# Designing a nanobody against a PaaI family thioesterase

A loop glutamate offers a negative charge beside the largely nonpolar strand residues of this site on an alphaproteobacterial PaaI family thioesterase. The structures and binding effects described here all come from computation, not experiment.

Target: MTNEEFVDLLNRHPQPCATTLGQTLITVDQEAGRALSTFVAKPEFCHSKIIVQGGFLTGMVDTVMTQALFAIMGLDFVVPTLELKVSFLAPANPGILRGEGEVLRHGKHIAFLEGTLFNEGGAKLVRASATVRIFPKPPRN

Starting nanobody: DVQLQASGGGSVQAGGSLRLSCVASQNISIFKWMGWYRQVPGSQRERVALIYGEGTIYAGSVEGRFTISRDNAKNSIYLQMNNLKPEDSAVYYCRALSYYDYWGQGTQVTVSS

A model of the two together, with the target as the first chain:
């Protein structure tokens, strides 16, 4: 499956949380384990008139990090997050955000991920790291 | 491939109005969002207005003066610009996102004092 076909597949079948966060997968690198996504930071995500609550930004960066892992491992796995650390570097406003996710290291059972969110102007808003567990998907189909 | 054609720019005096149009070559229902951006020479493009699903987002500098709207039957979005100010002078671009990021060519808006 090409990088473009992988992107098309994921965008055709978004998770419900990805829909809520306004996520669109833009590119992946299946060899390196990287993903680039955009998100719509909606006004209803704000805790004040123009400042997006950190929890929504956390969901965005978590999602793009796990998409980076799916890019390198494929979709026959479930990857629950065990630990997530998020640093909030600058306030975010409603609009389009960019997220970058990268697999730092993965084995059969555990992966270490890194992610960054940017505003449209390229300023860093969030830096995150995560540890995730890897399980095979149960056979169903 | 999707093509976006922006039009409706022109020259007006401060306090005037213009309506920009952006026509897509395909059904606009395929886009996750569409929007208007503007650029003055030497600066980065800035987002002016965004329309997504049932929601809109405006830049603070234009809120209350500009209105983005969508007409699916005409495969178009519009930007109604009222109470124009000289600082609104720029090239205006429409943008749409589906699985790919599409930009139209610009239309010039010039507001004289």
């Amino acid at each position: 499956m090409t990088n473009e076909e992988f992107v098309d597949l994921l965008n055709r079948h978004p998770q419900p949380c990805a829909t809520t966060l306004g996520q669109t997968l833009i590119t992946v690198d299946q060899e390196a384990g990287r993903a680039l996504s955009t998100f719509v930071a909606k006004p209803e995500f704000c805790h004040s008139k123009i400042i997006v609550q950190g929890g929504f930004l956390t969901g965005m960066v978590d999602t793009v990090m796990t998409q980076a892992l799916f890019a390198i491992m494929g979709l026959d796995f479930v990857v629950p997050t065990l630990e997530l650390k998020v640093s909030f570097l600058a306030p975010a406003n409603p609009g389009i955000l960019r997220g970058e996710g990268e697999v730092l290291r993965h084995g059969k059972h555990i992966a270490f991920l890194e992610g960054t969110l940017f505003n449209e102007g390229g300023a860093k808003l969030v830096r995150a790291s995560a540890t995730v567990r890897i399980f095979p998907k149960p056979p169903r189909n | 491939d999707v093509q976006l054609q922006a039009s409706g720019g022109g020259s007006v005096q401060a306090g005037g109005s213009l309506r920009l149009s952006c026509v897509a070559s395909q059904n606009i229902s395929i886009f996750k969002w569409m929007g208007w951006y503007r650029q003055v020479p030497g600066s980065q493009r800035e987002r002016v207005a965004l329309i997504y699903g049932e929601g809109t987002i405006y830049a603070g500098s234009v809120e209350g003066r500009f209105t983005i709207s969508r007409d699916n039957a005409k495969n178009s979005i519009y930007l109604q610009m009222n109470n124009l100010k000289p600082e609104d002078s720029a090239v205006y671009y429409c943008r749409a996102l589906s699985y790919y990021d599409y930009w139209g060519q610009g239309t010039q808006v010039t507001v004289s004092s």

Numbering is sequential along each chain, rather than following an antibody scheme.

That glutamate is the target's Glu120. It forms salt bridges with the binder's Arg47 and Arg95 and a hydrogen bond with its Tyr37. Nearby, the binder's Trp33 and Leu50 rest on target Ile96, Tyr52 lies against target Val40 and Lys42, and Ile57 meets target Pro43 and Pro94.

Each trial mutates the parent, the best design so far, and is judged against it.

## Y52D

What happens when this CDR2 tyrosine becomes aspartate?

Prediction: binding is much weaker. The ring lay against the target's Val40 and Lys42, and the variant has no reliable docked position. Aspartate might seem a partner for lysine, but it probably cannot replace that broad packing surface.

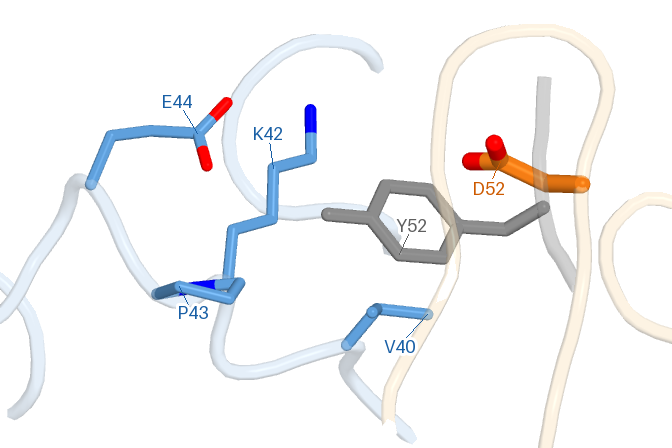
Y52D overlaid on the parent's pose, with the old side chain gray, the new one orange, and target residues including Val40 and Lys42 blue. Only one of the repeated predictions is pictured each time, with dashes for its possible hydrogen bonds; a bond that most other predictions lack is treated as absent in the text.

## Y52F/R95S

What about phenylalanine at 52, with serine at 95 in CDR3?

Prediction: the pair is far inferior by the score. Phenylalanine keeps the ring that met target Val40 and Lys42 but lacks the hydroxyl, while serine cannot form a salt bridge to Glu120. The complex becomes uncertain, and neither mutation can be blamed alone.

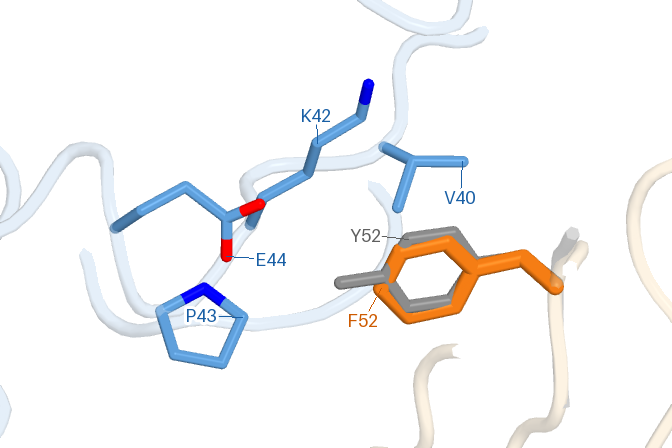
Y52F overlaid on the parent's pose near target Val40 and Lys42.

## Y52I/I57D

How does CDR2 respond to isoleucine at 52 and aspartate at 57?

Prediction: binding is sharply diminished, with no convincing placement on the target. Position 52 loses its flat ring, and a charge replaces the hydrocarbon that covered target Pro43 and Pro94. Either could be costly.

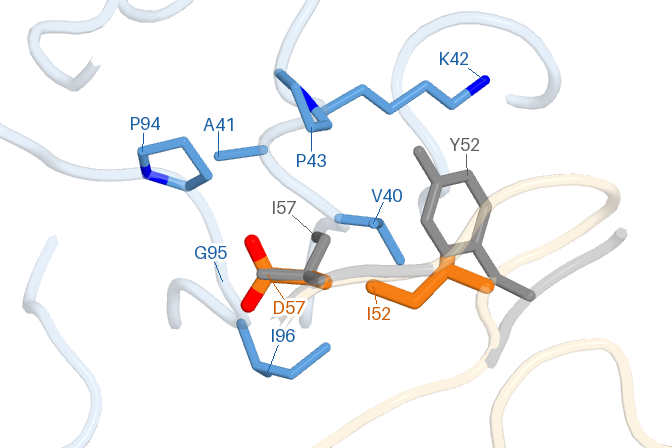
Y52I/I57D overlaid on the parent's pose near target Val40, Lys42, Pro43 and Pro94.

## R95N

What does asparagine do in place of the binder's Arg95?

Prediction: it weakens binding greatly, and the docking is no longer trustworthy. Asparagine is short and neutral, so losing the salt bridge to target Glu120 is the likely cause.

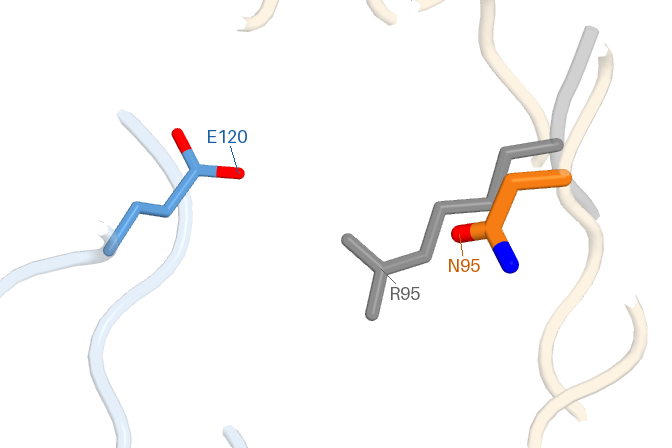
R95N with target Glu120.

## Y52W

How does a larger aromatic fare at binder position 52?

Prediction: tryptophan is very harmful. No dependable complex emerges, suggesting that aromatic character is not enough beside target Val40 and Lys42. Tyrosine's shape or hydroxyl may matter.

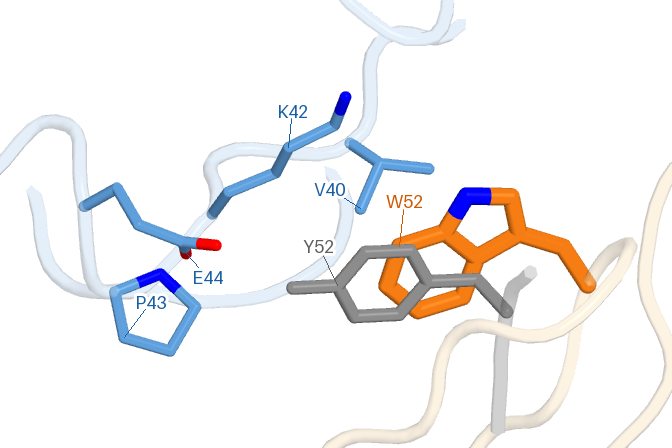
Y52W with target Val40, Lys42, Pro43 and Glu44.

## L50W

What if Leu50, in CDR2, becomes tryptophan?

Prediction: binding is far weaker, and the nanobody's position is left in doubt. Leucine sat against target Ile96, where a rigid double ring may be too bulky.

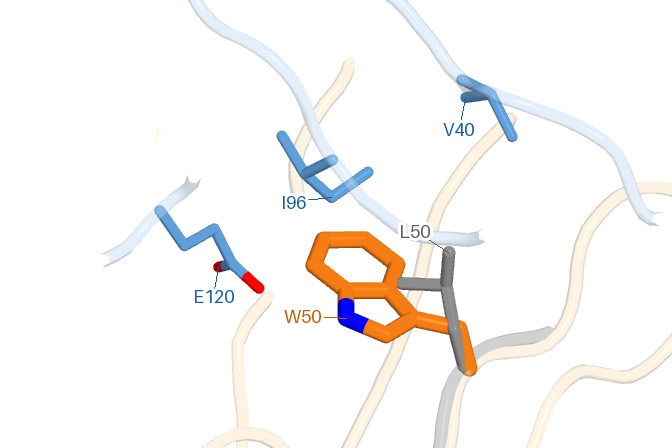
L50W overlaid on the parent's pose near target Val40, Ile96 and Glu120.

## Y52P

What follows from proline at binder position 52?

Prediction: the variant is far inferior by the score and lacks a credible binding mode. Proline removes the aromatic surface facing target Val40 and Lys42, and may also distort the CDR2 backbone.

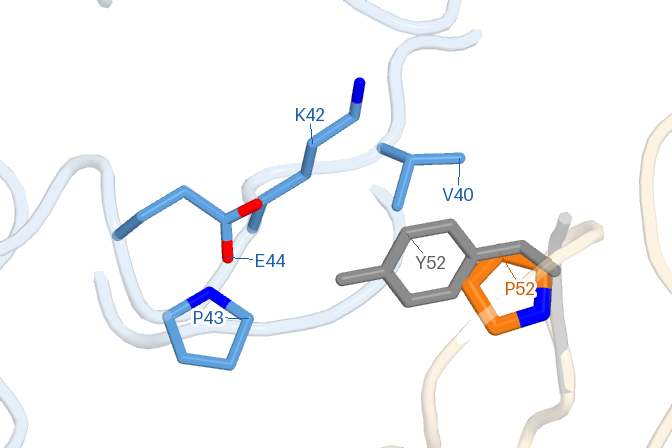
Y52P overlaid on the parent's pose near target Val40 and Lys42.

## R95H

How does histidine compare with arginine at binder position 95?

Prediction: it diminishes binding severely, leaving the docking unresolved. Histidine is shorter and mostly uncharged at neutral pH, so it is probably a poor partner for target Glu120.

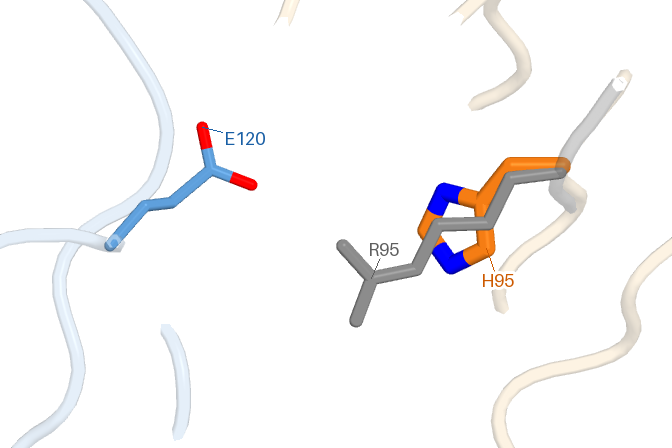
R95H overlaid on the parent's pose near target Glu120.

## R95K

And lysine at the same position?

Prediction: it is harmless, though no improvement, so the parent stays. The salt bridge gives way to a glancing contact with target Glu120. Since asparagine and histidine fared so badly, a long, positive side chain may matter more than the exact pairing.

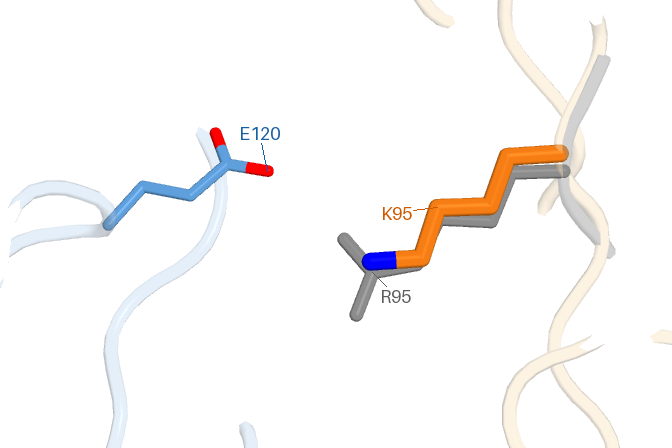
R95K with target Glu120.

## L50M/S98W

What comes of methionine at 50, with tryptophan at 98 in CDR3?

Prediction: binding is about the same, and neither mutation is kept. Methionine retains leucine's contact with target Ile96 and also reaches Val40 and Gly95, perhaps fitting because it is slim and flexible. Tryptophan, like serine, only grazes target Thr24.

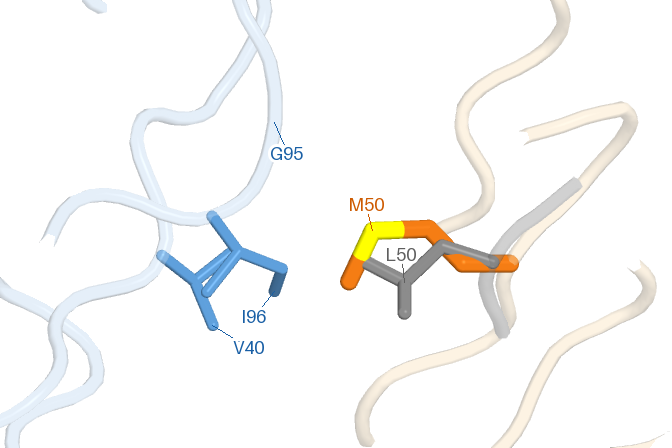
L50M with target Val40, Gly95 and Ile96.

## T56V/Y100R

What is the effect of valine at 56 in CDR2, with arginine at 100 in CDR3?

Prediction: the pair strengthens binding and becomes the new parent. Position 56 skims target Pro43 before and after, and neither residue at 100 holds a consistent contact. The contacts do not explain the gain, and the credit cannot be divided.

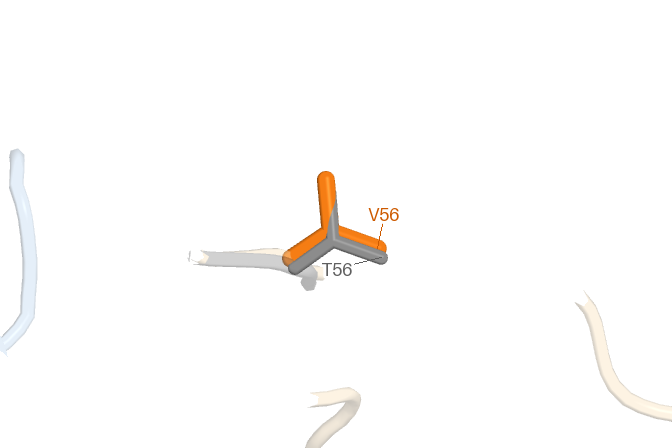
T56V, with no target residue near enough to be drawn.

## S98L

What does leucine do at CDR3 position 98?

Prediction: binding is essentially unchanged, so serine stays. Both merely brush target Thr24, as tryptophan did, which suggests that this side chain contributes little to the interface.

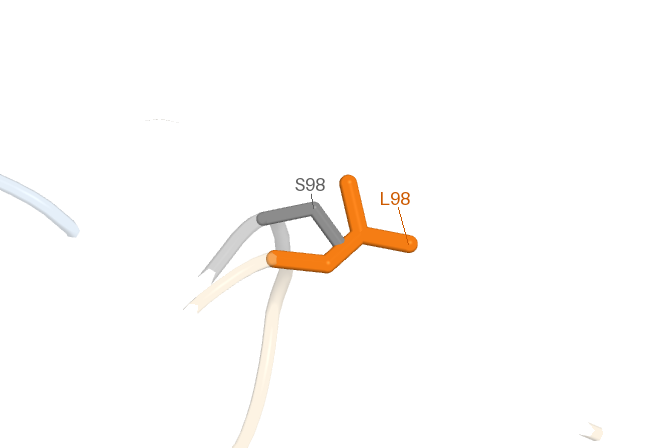
S98L, with no target residue within drawing range.

## Y99T

What happens when Tyr99, in CDR3, becomes threonine?

Prediction: binding is stronger, and the mutation is carried forward. Tyrosine lightly touched target Asn11, Thr24 and Leu25, while threonine lightly touches Val7, Asp8, Asn11, Leu25 and Ile26. The smaller residue may let the loop settle better, though such faint contacts are thin evidence.

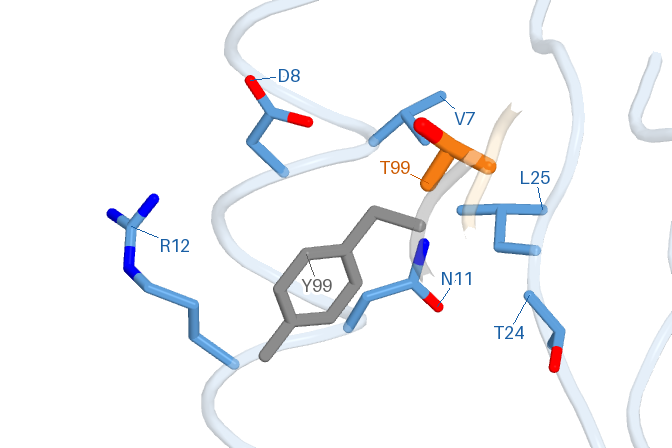
Y99T with target Val7, Asp8, Asn11, Arg12, Thr24 and Leu25.

## L50Y/V56F

How does CDR2 take tyrosine at 50 and phenylalanine at 56?

Prediction: the pair is very harmful and is dropped. Leucine rested on target Ile96 and valine skimmed Pro43, but the variant cannot be placed reliably. Crowding at 50 would agree with L50W, although phenylalanine may also contribute.

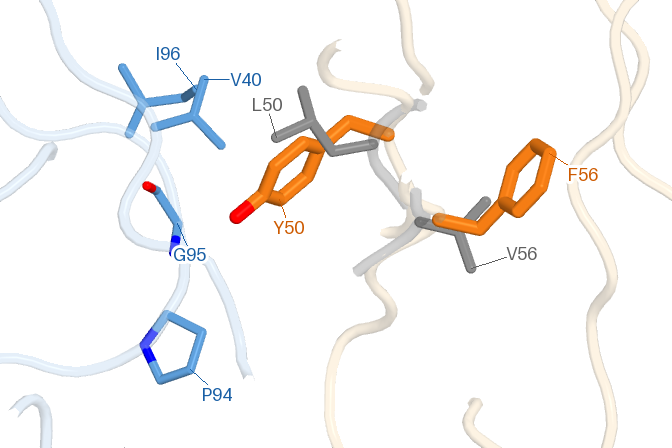
L50Y/V56F overlaid on the parent's pose near target Val40, Pro94, Gly95 and Ile96.

## L97F

What does phenylalanine do in place of Leu97, in CDR3?

Prediction: it boosts binding and is kept. Leucine lay against target Ile26 and Thr38, whereas phenylalanine covers Thr24 and Ile26. The broad ring plausibly suits the nonpolar parts of these strand residues.

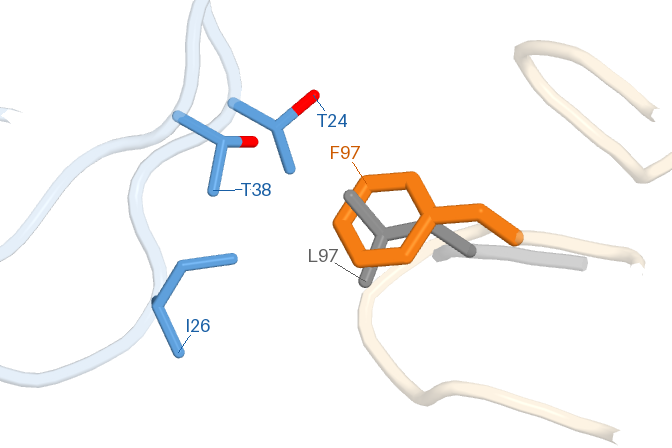
L97F with target Thr24, Ile26 and Thr38.

## The resulting design

The best design carries T56V/L97F/Y99T/Y100R. Its predicted binding is much stronger than that of the starting nanobody, with moderate confidence in the modelled interface.

Final sequence: DVQLQASGGGSVQAGGSLRLSCVASQNISIFKWMGWYRQVPGSQRERVALIYGEGVIYAGSVEGRFTISRDNAKNSIYLQMNNLKPEDSAVYYCRAFSTRDYWGQGTQVTVSS

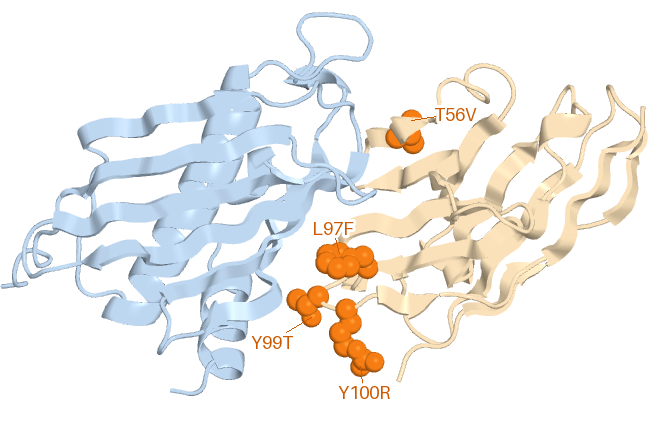
The final complex, with the target pale blue, the binder pale orange and the mutated side chains as orange spheres.

## What this target wants

The predictions favor a long, positive side chain at binder position 95, facing target Glu120. The framework's Tyr37 and Arg47 also engage that glutamate, and Arg47 hydrogen-bonds to the backbone of target Pro94. Neither was mutated, nor was Trp33, so their importance is inferred from contacts alone.

For packing, the predictions favor tyrosine at 52 against target Val40 and Lys42, leucine or methionine at 50 against Ile96, and phenylalanine at 97 against Thr24 and Ile26. Nonpolar Ile57 remains on the target's prolines, though it was never tested alone. At the edges, threonine is preferred to tyrosine at 99, Val56 and Arg100 are supported only as a pair, and position 98 appears permissive.

The predictions argue against replacing Tyr52, putting large aromatics at 50, or leaving a short, neutral residue at 95.